The target is the archaeal UPF0201 protein GKC02_04435, or possibly one domain of it: MPQVTVRVSCFPTEDPEKVKQAILNIFPGSAFEKGETGYFAKTTSLERFKEVLRDLRILDTARTRLLKGREGNRTAFALNKQVAYVGKVSFVEERLALGSIDVVIDDVELGAVIDDIAPKTVDGEIP

The starting binder is a 120-residue nanobody, numbered sequentially along its chain: EVQLVESGGGLVQPGGSLRLSCAASGFTLSSYIMAWFRQAPGKEREFVAESETPSYIIYGASVVGRFTMSRDDSKNTVYLQMNSLRAEDTAVYYCAARSKYSVSFRFKYWGQGTLVTVSS

This is the structural model for those sequences.
Amino acid sequence: MPQVTVRVSCFPTEDPEKVKQAILNIFPGSAFEKGETGYFAKTTSLERFKEVLRDLRILDTARTRLLKGREGNRTAFALNKQVAYVGKVSFVEERLALGSIDVVIDDVELGAVIDDIAPKTVDGEIP
Amino acid sequence: EVQLVESGGGLVQPGGSLRLSCAASGFTLSSYIMAWFRQAPGKEREFVAESETPSYIIYGASVVGRFTMSRDDSKNTVYLQMNSLRAEDTAVYYCAARSKYSVSFRFKYWGQGTLVTVSS
Repeated sequence: MPQVTVRVSCFPTEDPEKVKQAILNIFPGSAFEKGETGYFAKTTSLERFKEVLRDLRILDTARTRLLKGREGNRTAFALNKQVAYVGKVSFVEERLALGSIDVVIDDVELGAVIDDIAPKTVDGEIP
Repeated sequence: EVQLVESGGGLVQPGGSLRLSCAASGFTLSSYIMAWFRQAPGKEREFVAESETPSYIIYGASVVGRFTMSRDDSKNTVYLQMNSLRAEDTAVYYCAARSKYSVSFRFKYWGQGTLVTVSS
């Protein structure tokens, strides 16, 4: 099963429950631990994440990001916190003032996991 | 010049313990996410652990509960304590680093590796 680990900053000016909700919107059922400057979350489910990518029709972008962050059986990427709070996904490539949702996925068969999350498309559709 | 040098590999029996070290030079650990990877012959490189800070460490599923990663930023050194070793832990172990401030999530710097053999 894939191991999904999430880190998110929570600055003093932010509502912790909203920050946690942003993660739960994309990775429901995540178990939280408090860190020094935010939260860590863990889950083994990618089902909601996959649904959101399909609903937004961004599978090509997601696949590119998953491959770009890949190192062996592990990949990493970042998501926009505000976009996640409204239940959507936007990949981040730069530092943001309020940080990002940093995601690590590892699996012994990561290639198959990436293909399941974000299969190649033809004309915007999964063949 | 950035260098990562692993040490501490060797032959150990199943159930045994071994501690790996990774000496870093050419950069300050506190600005980097440090990681351990391993690769067995004929297999894909496997994620073992990564550490953004001394208190934030992620472990791969195959080693969680048995391996402990630590870092000593004052000595510019990273450690991997390996307990309850199994035959499937046999691999070349690599230390790796990536900048906390880079937009790349791939590891840029790699050590030469240290061989760990777990055998009866």

The nanobody sits against the target's strands and neighbouring loops. In its CDR2, E50 and E52 form salt bridges with target R74 and R7, while Y56 and I58 lie over target T5, R7, F40 and V104. CDR3 residues 105 to 107 follow the target from K68 to A78, and the framework adds backbone hydrogen bonds at target N73. All structures and effects here come from computer modelling, and none has been confirmed by experiment.

What happens when the starting binder receives F105V+R106Y?

Prediction: The mutant ranks far lower, with no reliable pose. Binder F105 lay against target A76, F77 and A78, while R106 formed a salt bridge with target E71 and a hydrogen bond to the R70 backbone. Valine has less reach and tyrosine has no positive charge, but their effects cannot be separated here.

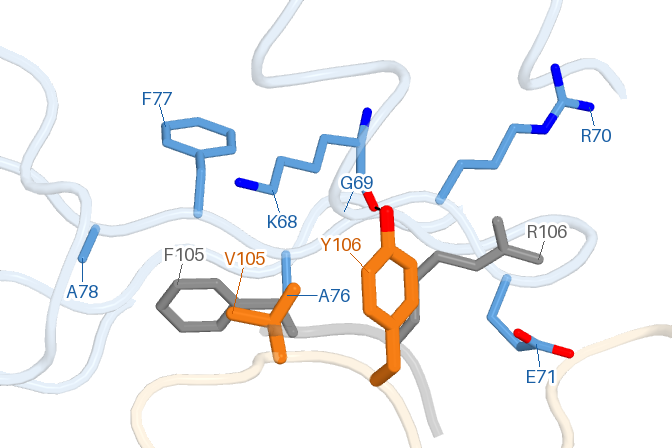
F105V+R106Y near target K68 to E71 and A76 to A78, with old side chains gray, new ones orange and target residues blue. Each close-up shows one of several predicted models, with close polar atoms joined by dashes; the text follows the consensus of the predictions, so the two can differ.

How does Y56N, in CDR2, compare with the starting design?

Prediction: It ranks higher and is carried forward. Asparagine keeps the tyrosine's contacts with target R7 and F40. Binder E50 gains a salt bridge with R7 and I58 now touches it too, although binder R98 comes near its like charge. Removing the ring may let R7 settle closer to the binder.

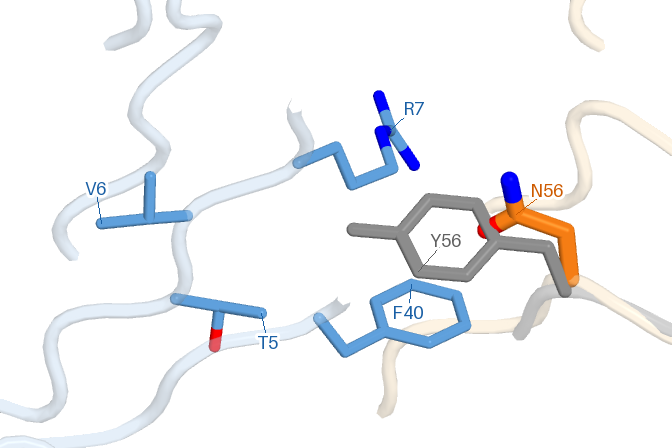
Y56N beside target T5, V6, R7 and F40.

What is the effect of adding E50D+F105W?

Prediction: The mutant scores far below the best design so far, and its placement is uncertain. Binder E50 bridged target R7 and R74, and the shorter aspartate may not reach both. Tryptophan could also crowd the space F105 filled beside target A76 to A78 and D102.

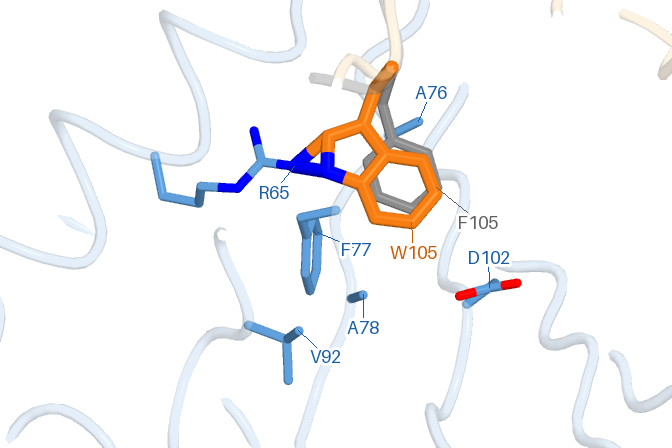
F105W near target R65, A76 to A78, V92 and D102.

How does F105K fare?

Prediction: It outperforms the best design so far in silico and is kept. Lysine retains the backbone hydrogen bond to target R74 and the contact with A76, giving up F77 and A78 but forming a salt bridge with D102. Pairing with that acid seems worth more than the ring's packing, even with binder E52 now near the same negative charge.

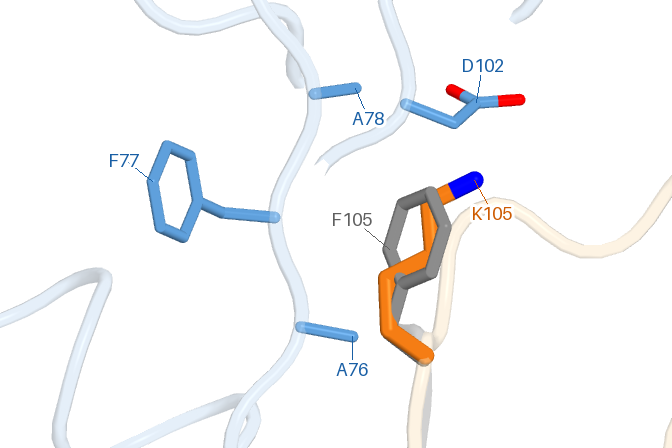
F105K beside target A76, F77, A78 and D102.

Does T53S make a difference?

Prediction: It ranks about level and is not kept. Threonine and serine both only graze target E36, so the methyl group appears to contribute little. Binder I58 loses a contact with target F40, and E52 is no longer close to target D102.

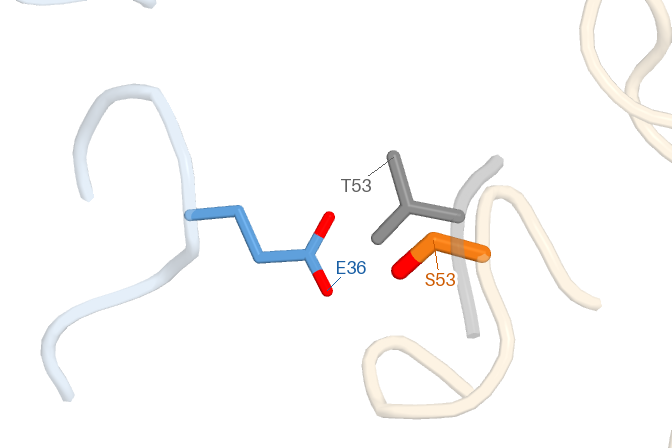
T53S beside target E36.

Where does T53L+I58G rank?

Prediction: It falls far below the best design so far. Leucine makes fuller contact with target E36, but glycine gives up most of the packing of binder I58 against target T5, R7, F40 and V104. Binder N56 also loses a hydrogen bond to R7, while E50 gains one. Uncovering that strand surface is the likelier cost, though neither mutation is tested alone.

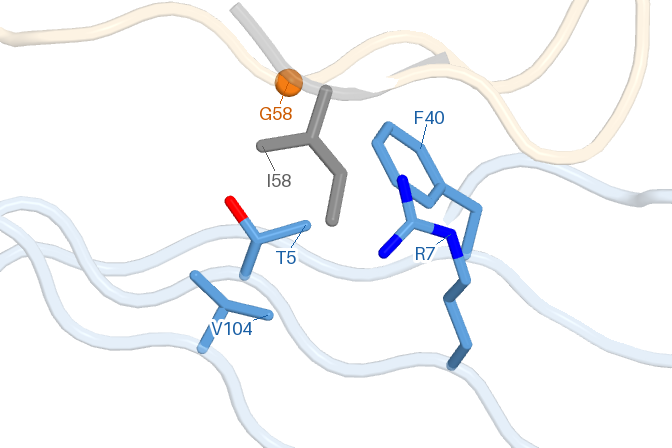
I58G over target T5, R7, F40 and V104.

What does S55R do?

Prediction: The effect is neutral, and serine stays. Binder S55 only brushed target E36, whereas arginine forms a salt bridge with it. A charge pair on a loop may gain little over leaving both partners in water.

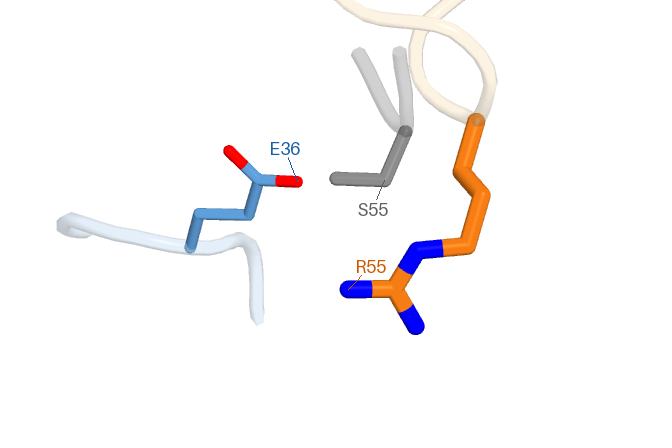
S55R beside target E36.

How does the binder respond to E52Q+F107W?

Prediction: The mutant underperforms by a wide margin in silico, with no dependable pose. Glutamine cannot keep the salt bridge from binder E52 to target R7. Binder F107 rested on target R74 and made a backbone hydrogen bond to E71, an arrangement a larger ring might disturb. Either mutation could be responsible.

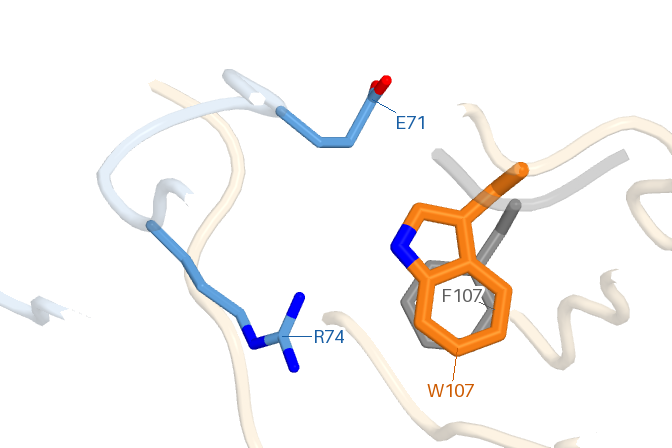
F107W beside target E71 and R74.

What follows from R106L, in CDR3?

Prediction: It scores about the same and is set aside. Leucine still touches target G69 and E71, but the arginine's salt bridge with E71 and hydrogen bond to R70 disappear, as does binder K105's backbone bond to target R74. The contacts do not explain why these losses cost so little.

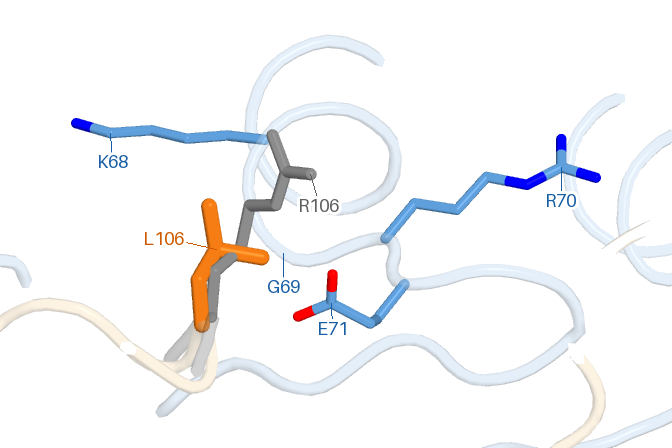
R106L beside target K68, G69, R70 and E71.

How does I58T+K105N compare?

Prediction: It ranks far lower and cannot be placed with confidence. Threonine offers less hydrophobic surface than binder I58 to target T5, F40 and V104, and asparagine cannot replace K105's salt bridge with target D102. Both losses plausibly contribute.

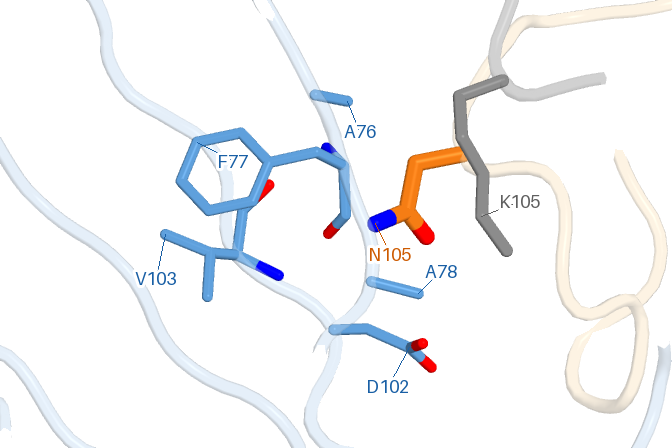
K105N near target A76 to A78, D102 and V103.

What comes of Y101G?

Prediction: The ranking is essentially unchanged, so tyrosine stays. Its ring lay against target R95, which glycine scarcely reaches. This loop contact appears dispensable.

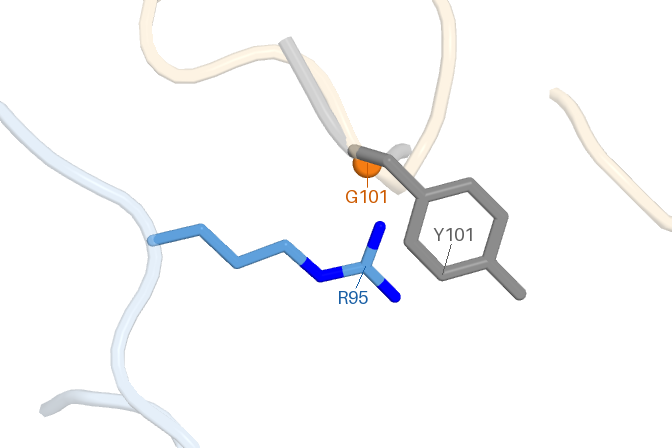
Y101G beside target R95.

What effect does S51Y+E52K have?

Prediction: The predicted effect is strongly negative, and no trustworthy pose emerges. Binder S51 only skimmed target R7, and tyrosine adds considerable bulk there. Lysine replaces E52's attraction to R7 with a like charge. Repulsion is a reasonable explanation, but crowding cannot be excluded.

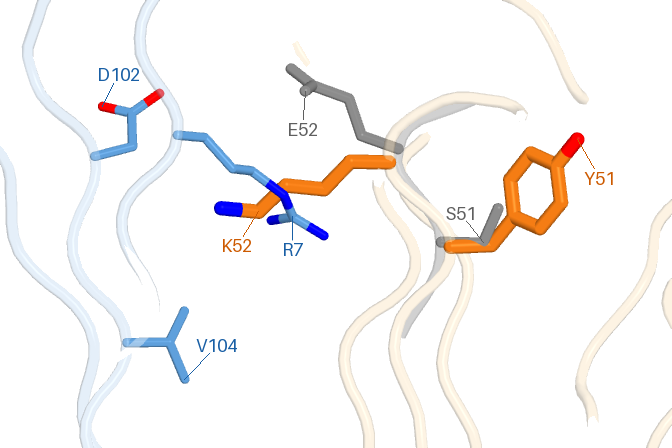
S51Y+E52K, laid onto the earlier design's pose, near target R7, D102 and V104.

How does P54G+S55R perform?

Prediction: It is predicted to improve binding and becomes the best design so far. Binder P54 and S55 only grazed target E36, and G54 remains marginal, but R55 now lies against target R7 and forms a salt bridge with D102, which K105 no longer bridges. Binder E50 and N56 gain backbone hydrogen bonds with R7, and K100 gains one with target R95. Since S55R alone was neutral and paired with E36, flexible glycine may let the arginine reach a better site. P54G is not tested alone.

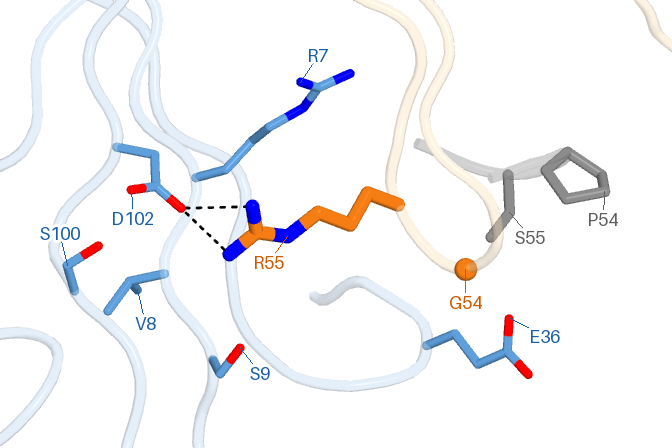
P54G+S55R, with the old binder laid onto the new pose, near target R7, V8, S9, E36, S100 and D102.

What happens with G54H+R106D?

Prediction: The mutant scores far below the best design so far, and its pose is unresolved. Histidine adds bulk where binder G54 skimmed target E36 and T37, and may restrict the loop. Aspartate puts a negative charge where R106 paired with target E71. Strain, repulsion or both could explain the drop.

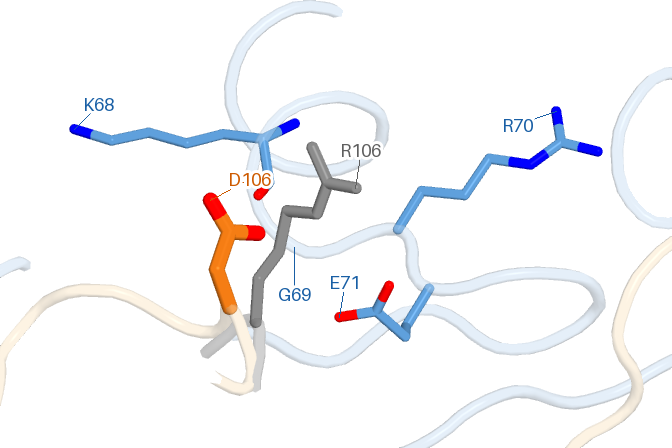
R106D, laid onto the earlier design's pose, near target K68 to E71.

Where does G54L+R106L stand?

Prediction: It is predicted to impair binding greatly. Binder L54 makes no lasting target contact, and L106 keeps only target G69. Binder R55 loses both R7 and D102 on the target, and E50 loses its backbone bond with R7, although K105 bridges D102 again. R106L was neutral in an earlier design, so suspicion falls on losing the glycine, but this pair does not isolate it.

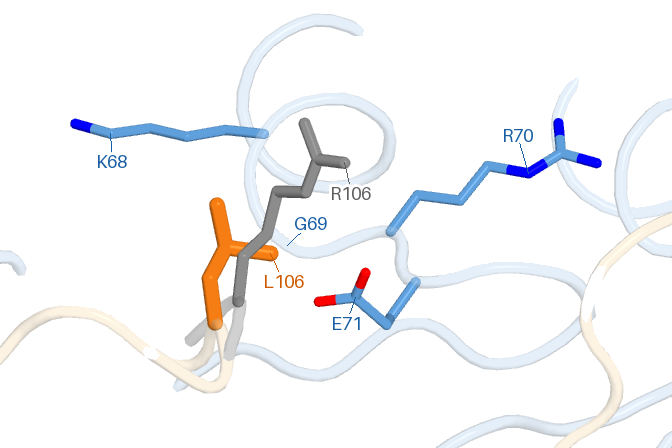
R106L beside target K68, G69, R70 and E71.

The best design overall carries P54G+S55R+Y56N+F105K, ranks far above the start and has a confidently predicted interface: EVQLVESGGGLVQPGGSLRLSCAASGFTLSSYIMAWFRQAPGKEREFVAESETGRNIIYGASVVGRFTMSRDDSKNTVYLQMNSLRAEDTAVYYCAARSKYSVSKRFKYWGQGTLVTVSS

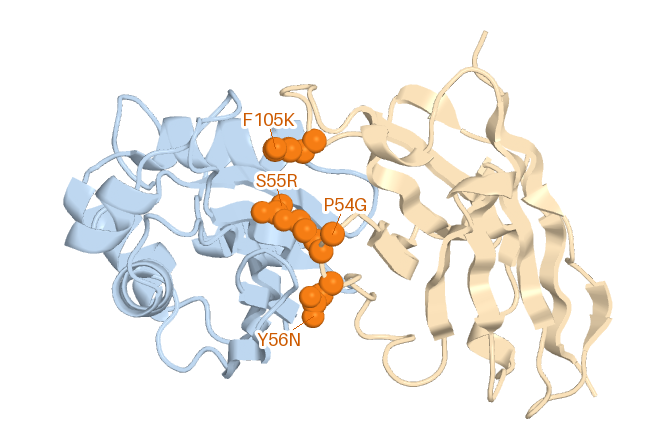
The whole final complex, with the target pale blue, the binder pale orange and side chains that differ from the start as orange spheres.

For this target, the predictions favor complementary charges around a hydrophobic contact on the strands. Binder E50 meets target R7 and R74, I58 covers target T5 and V104, and a long positive side chain, R55 in the final design, reaches target D102. They favor glycine at 54 together with that arginine, and asparagine at 56 and lysine at 105 over the original rings. Binder R106 and F107 hold the target's stretch from K68 to R74, supported by framework backbone bonds at target N73, while position 101 and the choice of threonine or serine at 53 seem to matter little.

The predictions argue against shrinking I58, altering E50 or E52, enlarging G54 or F107, and placing an acid at 106 opposite target E71. Each of these warnings comes from paired mutations, so the individual blame remains an inference.